Substitutions in an antibody Fv directed at CheA

The target was a segment of CheA from Aquisphaera, the histidine kinase of bacterial chemotaxis, and the site was a largely helical surface. Every structure and outcome below was computed rather than measured.

Target: MAVSDANSDMFREMFFEEARELLETLDSGLSGDGPPGDSPKRWDPVYRAAHSLKGAAAMVGLAGISQQALAMEKALGQLRTGAAAWGAEISQSLGGQRARLVELIDDEEKRFRAP

Starting Fv: VH: QVQLQQSGAELVKPGASVKLSCKASGYDFKYDFIYWVKQRPGQGLEWIGEIEALFGLTNFNEKFKSKATLTVDKSSSTAYMQLSSLTSEDSAVYYCTRDVFFDYWGQGTLVTVSA VL: DIQMTQSPASLSVSVGETVTITCRASENIKNALAWYQQKQGKSPQLLVYAASYLADGVPSRFSGSGSGTQYSLKINSLQSEDFGSYYCQHLYTDVFTFGGGTKLEIK

Computed backbone of the complex, before any changes:
């Protein structure tokens, strides 16, 4: 049916262990005026965090998390290349998306760790 | 001083495989992406694919998906590309590069496929 | 995949002249474009990122411009060290396509 239970549990454990740092990167990068620097490249670490969450969640079968991370990744991708600029509308949208991503990850981690 | 050091030139026979390395130094490899680029003699650049170091997630140019395998060893900060089923069309210089705008390049590895 | 059409394929000019190289994308890439210089026998080097930002250490005689589907690299007052090949690349999607290149020869 699915990936073997032992292997799936191992990869999900690794996902949840790393997710906290990746979420901190998203939170720090989306604060205030955004990450330090004066060019679109300043967004690259924040983009990479969303990209890693999207890919890792997909790998371990957490499709809801992966879809939410994908939405963030697309917006952050446009910021890091200069296709979009940081402003009130995009910061509010990404803030809401981060909050939903945190909620989804917390919910799935509770299920994973439940006896 | 960010540096990408690639392995030495390879002379190989058709049908064989070769594994190229790209060792990163001067920055935190854990959250980085390594990209690979092919350049045949006298020709342009072709993007092969990428690997992110944290989870080993990959993305490929469809042209190279069955040709190249990308891996990382986080403990040695080294990315690898294995090229399989080599033909004369695989004779090229292969570069590794990092970051979203490819601002750091390895020196290239020449692969020559010759009977 | 997004196609990148770069022109001209080659160009022969004298030191001191101004050169413009163009790159057309098959769809809007929203400034997600980089320019690279590659000298004979060397790795490519980043010149311009995000369509118009100069990379560190790049002389101010280089400039990038454009939007949407059409982008340009301009070299003012060409120097002898500027000969080589120039490539554009989009980074708008997950597959990063290069243009075909422009070989710049000094007369």
């Amino acid at each position: 049916m699915a990936v073997s239970d032992a292997n799936s549990d191992m990869f999900r454990e690794m996902f949840f262990e790393e997710a906290r740092e990746l979420l901190e990167t998203l939170d720090s990068g989306l604060s205030g005026d955004g990450p330090p620097g004066d060019s679109p490249k300043r967004w690259d670490p924040v983009y990479r965090a969303a990209h890693s969450l999207k890919g890792a969640a997909a790998m371990v079968g957490l499709a809801g998390i992966s879809q939410q991370a994908l939405a963030m990744e697309k917006a952050l991708g446009q910021l890091r290349t200069g296709a979009a600029a940081w402003g009130a509308e995009i910061s509010q949208s990404l803030g809401g998306q981060r909050a939903r991503l945190v909620e989804l990850i917390d919910d799935e981690e509770k299920r994973f760790r439940a006896p | 001083q960010v540096q990408l050091q690639q392995s030495g030139a390879e002379l190989v026979k058709p049908g064989a495989s070769v594994k190229l390395s790209c060792k990163a130094s001067g920055y935190d490899f854990k959250y980085d992406f390594i990209y690979w680029v092919k350049q045949r003699p006298g020709q342009g650049l072709e993007w092969i694919g990428e690997i992110e170091a944290l989870f080993g997630l990959t993305n490929f140019n469809e042209k190279f998906k069955s040709k190249a395998t990308l891996t990382v060893d986080k403990s040695s900060s080294t990315a690898y590309m294995q090229l399989s089923s080599l033909t004369s069309e695989d004779s090229a210089v292969y570069y590794c590069t990092r970051d979203v705008f490819f601002d750091y390049w390895g020196q290239g590895t020449l692969v020559t496929v010759s009977a | 995949d997004i196609q990148m059409t770069q022109s001209p394929a080659s160009l022969s000019v004298s030191v001191g002249e101004t050169v413009t190289i163009t790159c057309r994308a098959s769809e809007n890439i929203k400034n997600a474009l980089a320019w690279y210089q590659q000298k004979q026998g060397k790795s490519p080097q980043l010149l311009v990122y995000a369509a118009s930002y100069l990379a560190d250490g790049v002389p101010s005689r280089f400039s990038g411009s454009g939007s949407g589907t059409q982008y340009s690299l301009k070299i003012n007052s060409l120097q002898s060290e500027d000969f080589g090949s120039y490539y554009c690349q989009h980074l708008y999607t997950d597959v990063f396509t290069f243009g075909g290149g422009t070989k710049l020869e000094i007369k």

Binder residues carry the prefix HC (heavy chain) or LC (light chain) and are numbered sequentially along each chain; unprefixed residues belong to the target. Initially, CDR-H1 and CDR-H2 covered a patch including M14, E18, L22, R48, H51 and S52, while CDR-H3 and the light chain lay against S39, P40, K41, D44, R80 and T81. Each mutant was made from, and compared with, the best design so far, termed the reference.

1. The HC D103E mutant was predicted to bind more tightly than the starting design. This CDR-H3 residue kept its salt bridge with K41, while LC A50 gained packing against P40 and LC Y92 against A83. The longer acid may have reached the lysine while letting the light chain settle closer. The mutant became the reference.

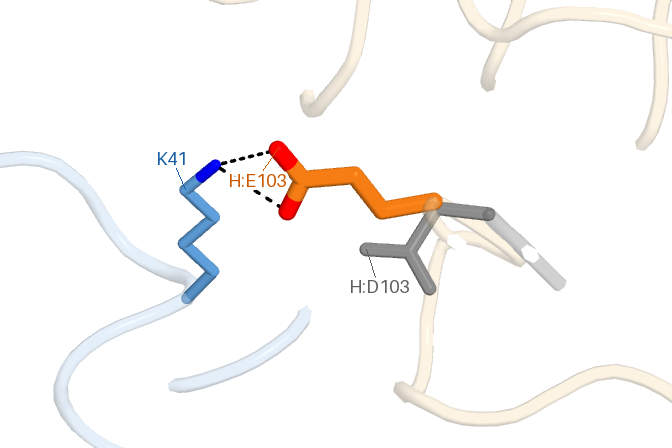
HC D103E beside K41, with the old side chain in gray, the new one in orange and target residues in blue, as in all close-ups. The close-ups each come from a single predicted structure, whose polar contacts are dashed; some don't hold up in repeat predictions, and the text doesn't count them.

2. With HC L57F in place, predicted binding was far weaker than for the reference. In CDR-H2, leucine had rested on G55, and phenylalanine extended this contact to A56 and M59, but the hydrogen bond from HC E52 to S52 disappeared. The ring may have fitted poorly among these particular neighbours, and it was not retained.

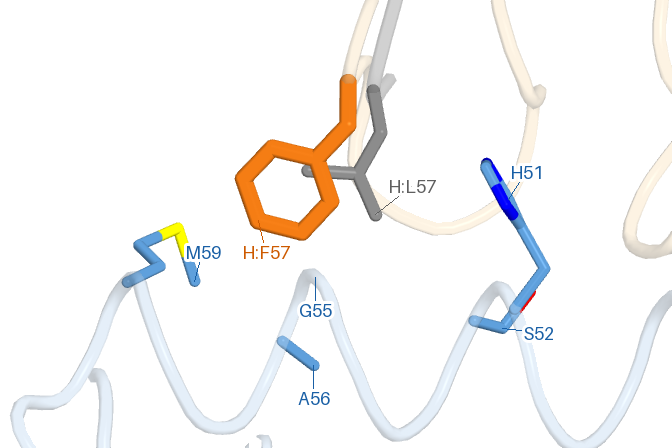
HC L57F with H51, S52, G55, A56 and M59.

3. HC K30R + HC Y31G + HC F55Y was predicted to impair binding severely. CDR-H1 lost the salt bridges from HC K30 to E18 and E21, along with the tyrosine's hydrogen bond to E21 and packing on L22. HC Y55 hydrogen-bonded to E18 but shifted from M14 and L22 toward G55 and M59. Any of these changes could have contributed.

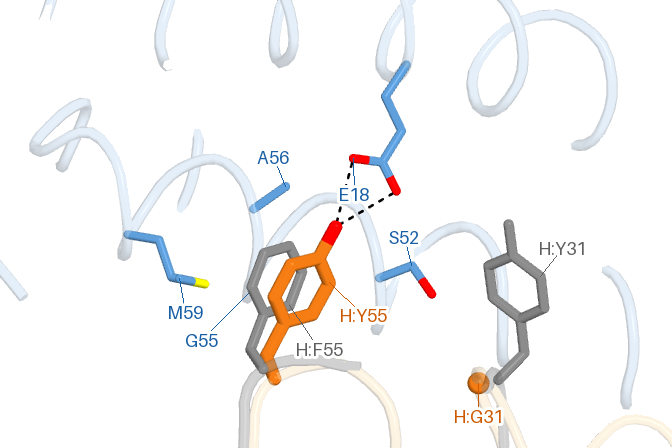
HC F55Y and HC Y31G with E18, S52, G55, A56 and M59, the old binder superimposed on the new pose.

4. After HC K30R + HC F101Q, computed binding fell sharply. The lysine had paired with E18 and E21, and the CDR-H3 phenylalanine had packed against K41 and T81. The mutant could not be placed reliably on the target, so its new contacts were unknown.

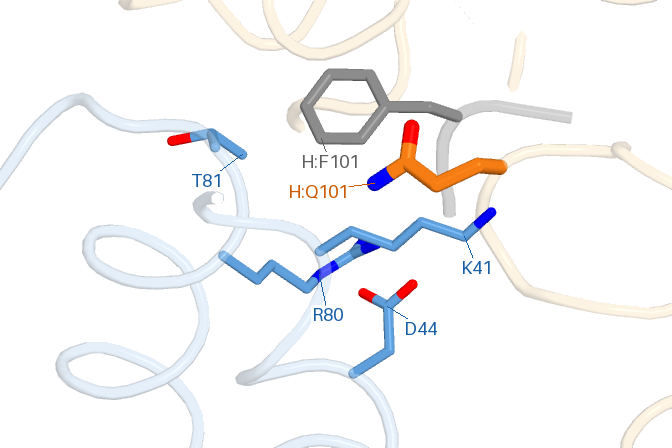
HC F101Q with K41, D44, R80 and T81.

5. The HC F101Q + LC K30R mutant was predicted to bind far more weakly than the reference. LC K30, in CDR-L1, had packed on A83 and shared a backbone hydrogen bond with it. Again no dependable pose emerged, which cast suspicion on the substitution common to both mutants, HC F101Q.

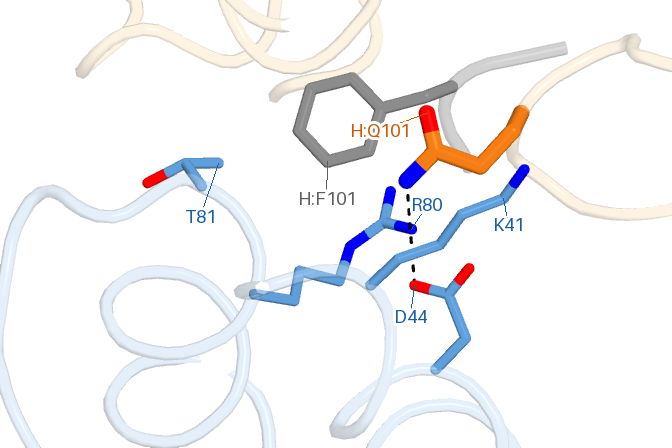
HC F101Q shown against K41, D44, R80 and T81.

6. With HC E52Q + LC Y49R + LC L91E, the target was engaged less well in the prediction. HC Q52 lost the hydrogen bond to S52, and LC E91 only grazed R80. Framework residue LC Y49 had hydrogen-bonded to S39 and packed on S39 and K41. Arginine there paired with D44 but brought positive charge near K41 and R80, plausibly offsetting that gain.

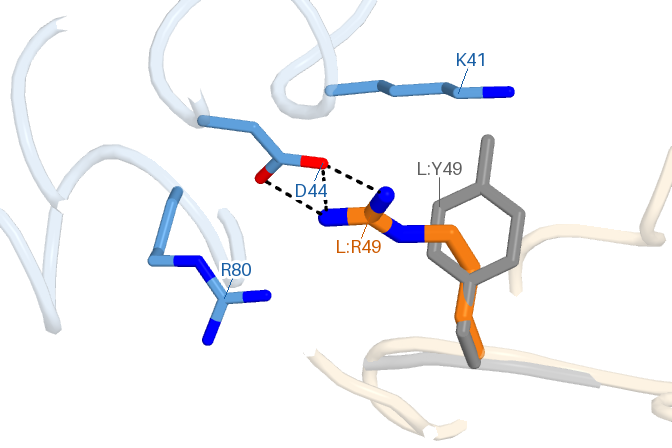
LC Y49R with K41, D44 and R80, the old binder superimposed on the new pose.

7. LC K30R alone left predicted binding essentially unchanged. Arginine preserved the packing and backbone hydrogen bond with A83, as expected for a bond that needs no particular side chain. The reference was kept.

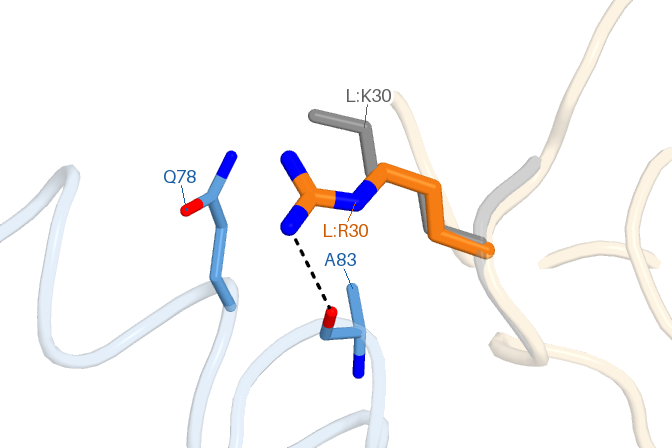
LC K30R with Q78 and A83.

8. Following HC F33E + LC N31S + LC A50S, modelled binding was reduced. In CDR-H1, HC E33 still packed on R48 but exchanged ring packing on H51 for a hydrogen bond. LC S50 added a hydrogen bond to the T81 backbone, and LC position 31 remained peripheral. The new polar contacts may not have repaid the loss of aromatic surface.

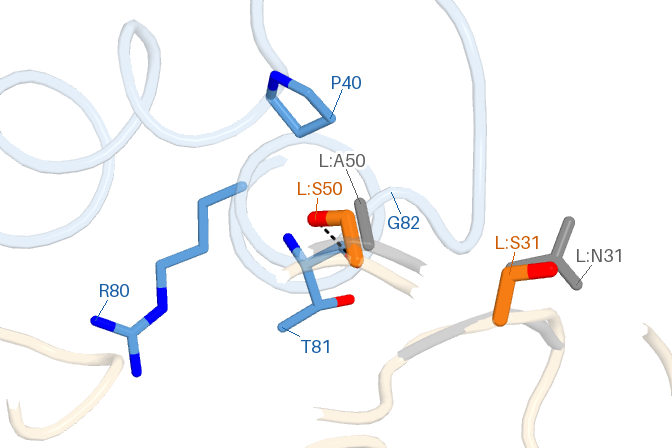
LC A50S and LC N31S with P40, R80, T81 and G82.

9. The HC E52D + HC F101Q mutant was predicted to bind much more weakly. It shortened the acid that had bonded to S52 and removed the ring lying on K41 and T81. Its placement was too uncertain for the contacts to be interpreted.

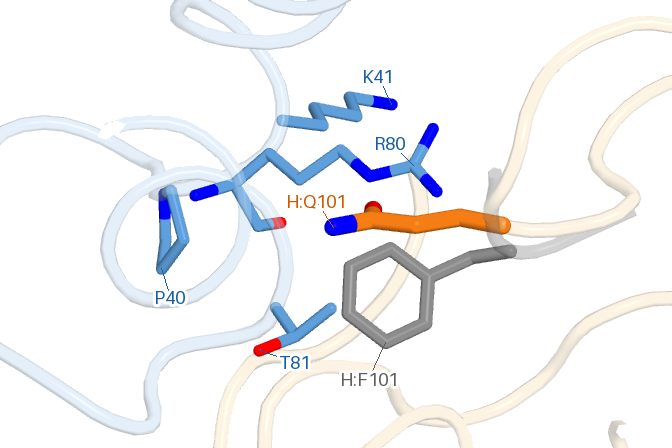
HC F101Q with P40, K41, R80 and T81, the mutant superimposed on the earlier design's pose.

10. With HC F33M + HC F55V + LC Y49L, computed engagement was far poorer. Methionine preserved packing on R48 and H51. Valine, however, gave up the phenylalanine's contacts with M14, E18, L22 and S52, lying instead on G55, A56 and M59, while LC L49 lost the hydrogen bond to S39 and most of its packing. Both smaller side chains probably left surface uncovered.

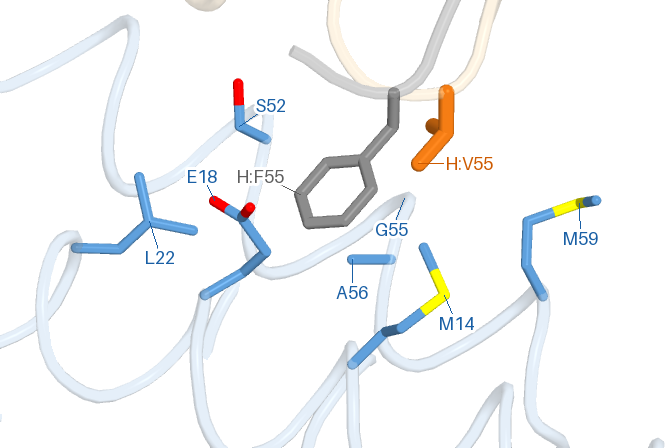
HC F55V with M14, E18, L22, S52, G55, A56 and M59.

11. HC E52I + HC E103W + LC A50V had little predicted effect on binding. HC I52 traded the S52 hydrogen bond for packing on R48, HC W103 packed on K41 in place of the salt bridge, and LC V50 reached T81 as well as P40. Added nonpolar contact may have balanced the lost polar bonds, neither of which appeared indispensable. The reference stood.

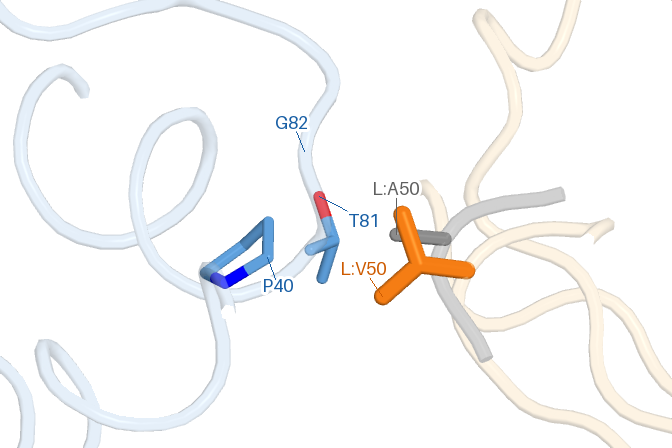
LC A50V with P40, T81 and G82.

12. After HC F101Q alone, predicted binding dropped steeply, and no reliable pose was found. This substitution was thus sufficient to reproduce the losses of mutants 4, 5 and 9, suggesting that this reference depended on the ring against K41 and T81.

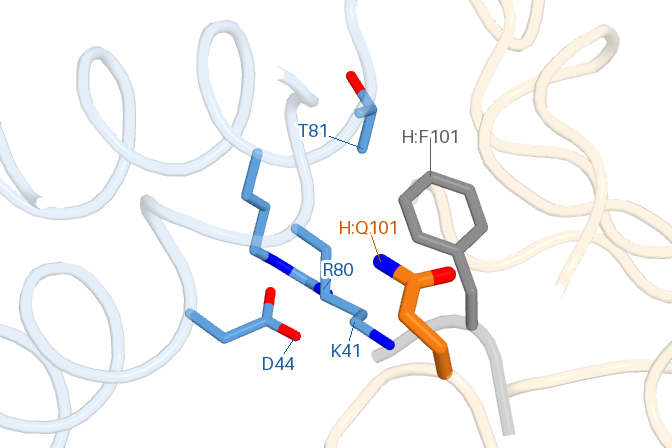
HC F101Q beside K41, D44, R80 and T81.

13. The HC D32Y + HC F33D mutant was predicted to bind far less tightly. HC Y32 gained packing on R48, but HC D33 scarcely reached R48 or H51, and HC K30 lost its salt bridge with E18. A ring at position 32 apparently could not stand in for one at 33.

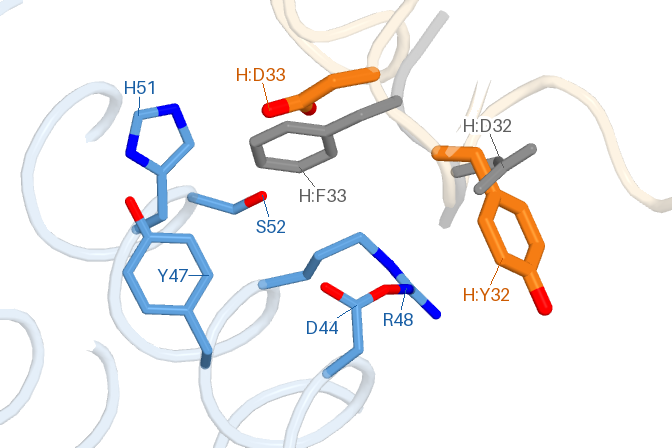
HC F33D and HC D32Y with D44, Y47, R48, H51 and S52.

14. With HC L57R in place, modelled engagement was much worse. Arginine packed on M59 as well as G55, but HC F55 lost contact with S52. It found no charged partner, so the cost may have come from placing a charge against an uncharged patch.

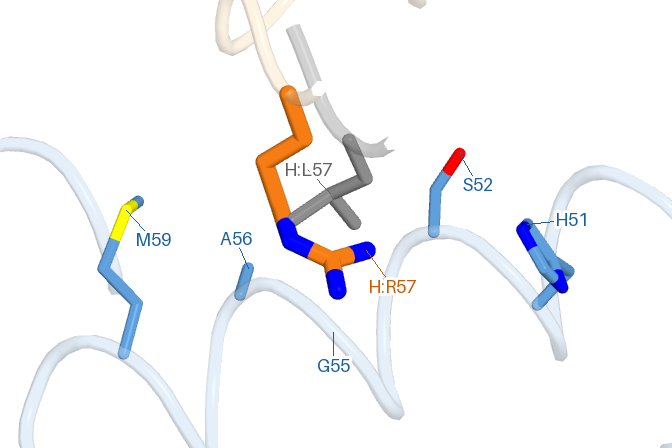
HC L57R with H51, S52, G55, A56 and M59.

15. HC E52D + HC L57F + HC F101Q was predicted to improve binding, although each substitution had appeared in a much weaker mutant. HC D52 held the hydrogen bond to S52, HC F57 covered S52, G55, A56 and M59, and HC Q101 only brushed D44 and R80. HC E50 gained a hydrogen bond to H51, and HC F33 and HC F55 gained packing on S52 and F15, respectively. Only HC L57F separated this mutant from mutant 9, so the ring was beneficial in this context, perhaps because the shorter acid made room for it. The contacts did not explain why glutamine was now tolerated. All three substitutions entered the reference.

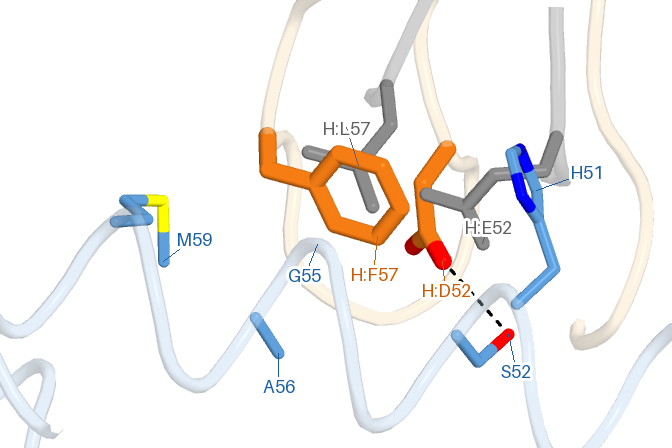
HC L57F and HC E52D with H51, S52, G55, A56 and M59.

16. After HC Y31M + HC E50Q + HC G56S, computed binding was greatly reduced. HC Q50 still hydrogen-bonded to H51, and HC S56 made no stable contact. Methionine formed a backbone hydrogen bond with R48 but reproduced neither the tyrosine's bond to E21 nor its packing on L22. That loss was a plausible cause, though the removal of a loop glycine may also have mattered.

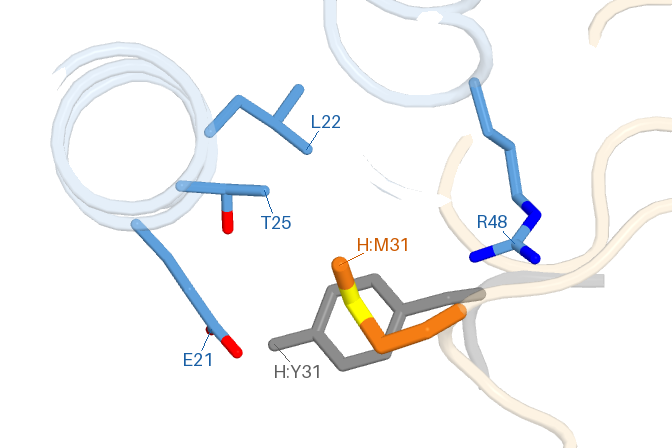
HC Y31M with E21, L22, T25 and R48.

17. The HC F33Y + LC D94W mutant was predicted to bind far more weakly. HC Y33 added hydrogen bonds to R48 and S52. In CDR-L3, LC W94 packed and hydrogen-bonded against Y47, H51 and E73, removing a like-charge approach to E73 but also a salt bridge with K54. HC F57 lost A56, and HC R98 approached the similarly charged R48. The contacts did not readily account for so large a decline.

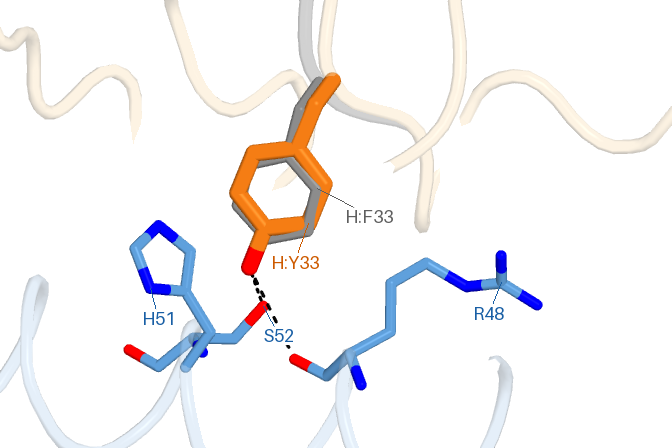
HC F33Y with R48, H51 and S52.

18. With LC K30R + LC F96Y, the target was engaged better in the prediction. LC R30 kept the backbone hydrogen bond that lysine had by then formed with T81. In CDR-L3, LC Y96 lightly touched H51, where phenylalanine had made no stable contact. The earlier neutrality of LC K30R pointed toward the tyrosine, but it was never tested alone, and so light a contact explained little. Both substitutions were retained.

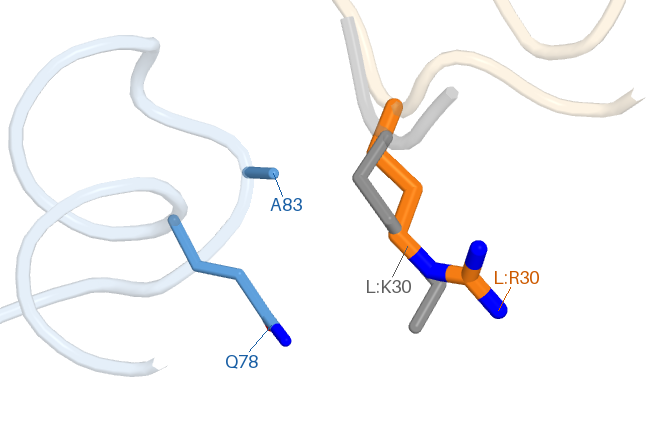
LC K30R shown against Q78 and A83.

Mutant 18 was the best design overall, with a confidently modelled interface and far better predicted binding than the start. It carried HC E52D + HC L57F + HC F101Q + HC D103E + LC K30R + LC F96Y.

Final Fv: VH: QVQLQQSGAELVKPGASVKLSCKASGYDFKYDFIYWVKQRPGQGLEWIGEIDALFGFTNFNEKFKSKATLTVDKSSSTAYMQLSSLTSEDSAVYYCTRDVQFEYWGQGTLVTVSA VL: DIQMTQSPASLSVSVGETVTITCRASENIRNALAWYQQKQGKSPQLLVYAASYLADGVPSRFSGSGSGTQYSLKINSLQSEDFGSYYCQHLYTDVYTFGGGTKLEIK

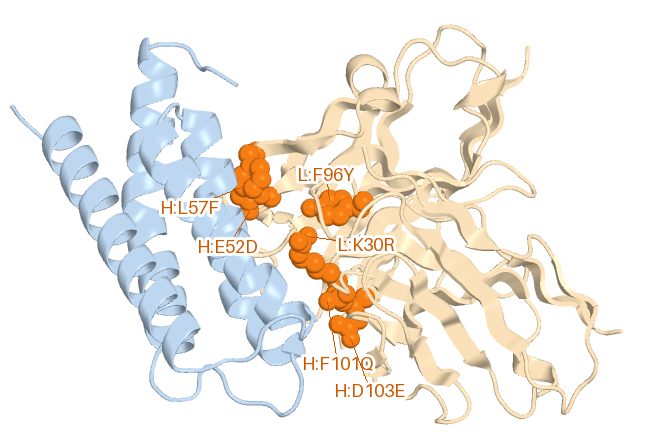
The final complex, with the target in pale blue, the binder in pale orange and side chains that differ from the start as orange spheres.

The predictions favored aromatic coverage of the helical face: HC Y31 on E21 and L22, HC F33 on R48, H51 and S52, and HC F55 on M14, F15, L22 and A56. Every mutant that replaced one of these rings fared worse, although always alongside other substitutions. Phenylalanine at HC 57, over G55, A56 and M59, was favored only in the company of HC D52 and HC Q101. Around this core, the preferred design paired HC K30 with E18, HC E50 with H51, HC D99 with R48, HC E103 with K41 and LC D94 with K54, while HC V100 packed between D44 and R80 and LC Y49 bonded to S39.

The predictions argued against arginine at HC 57 and against glutamine at HC 101 without both CDR-H2 changes. Less directly, they disfavored acids at HC 33, small side chains at HC 31 and HC 55, and loss of the tyrosine at LC 49. Additional contacts were no guarantee of better predicted binding, and substitutions were best judged in combination.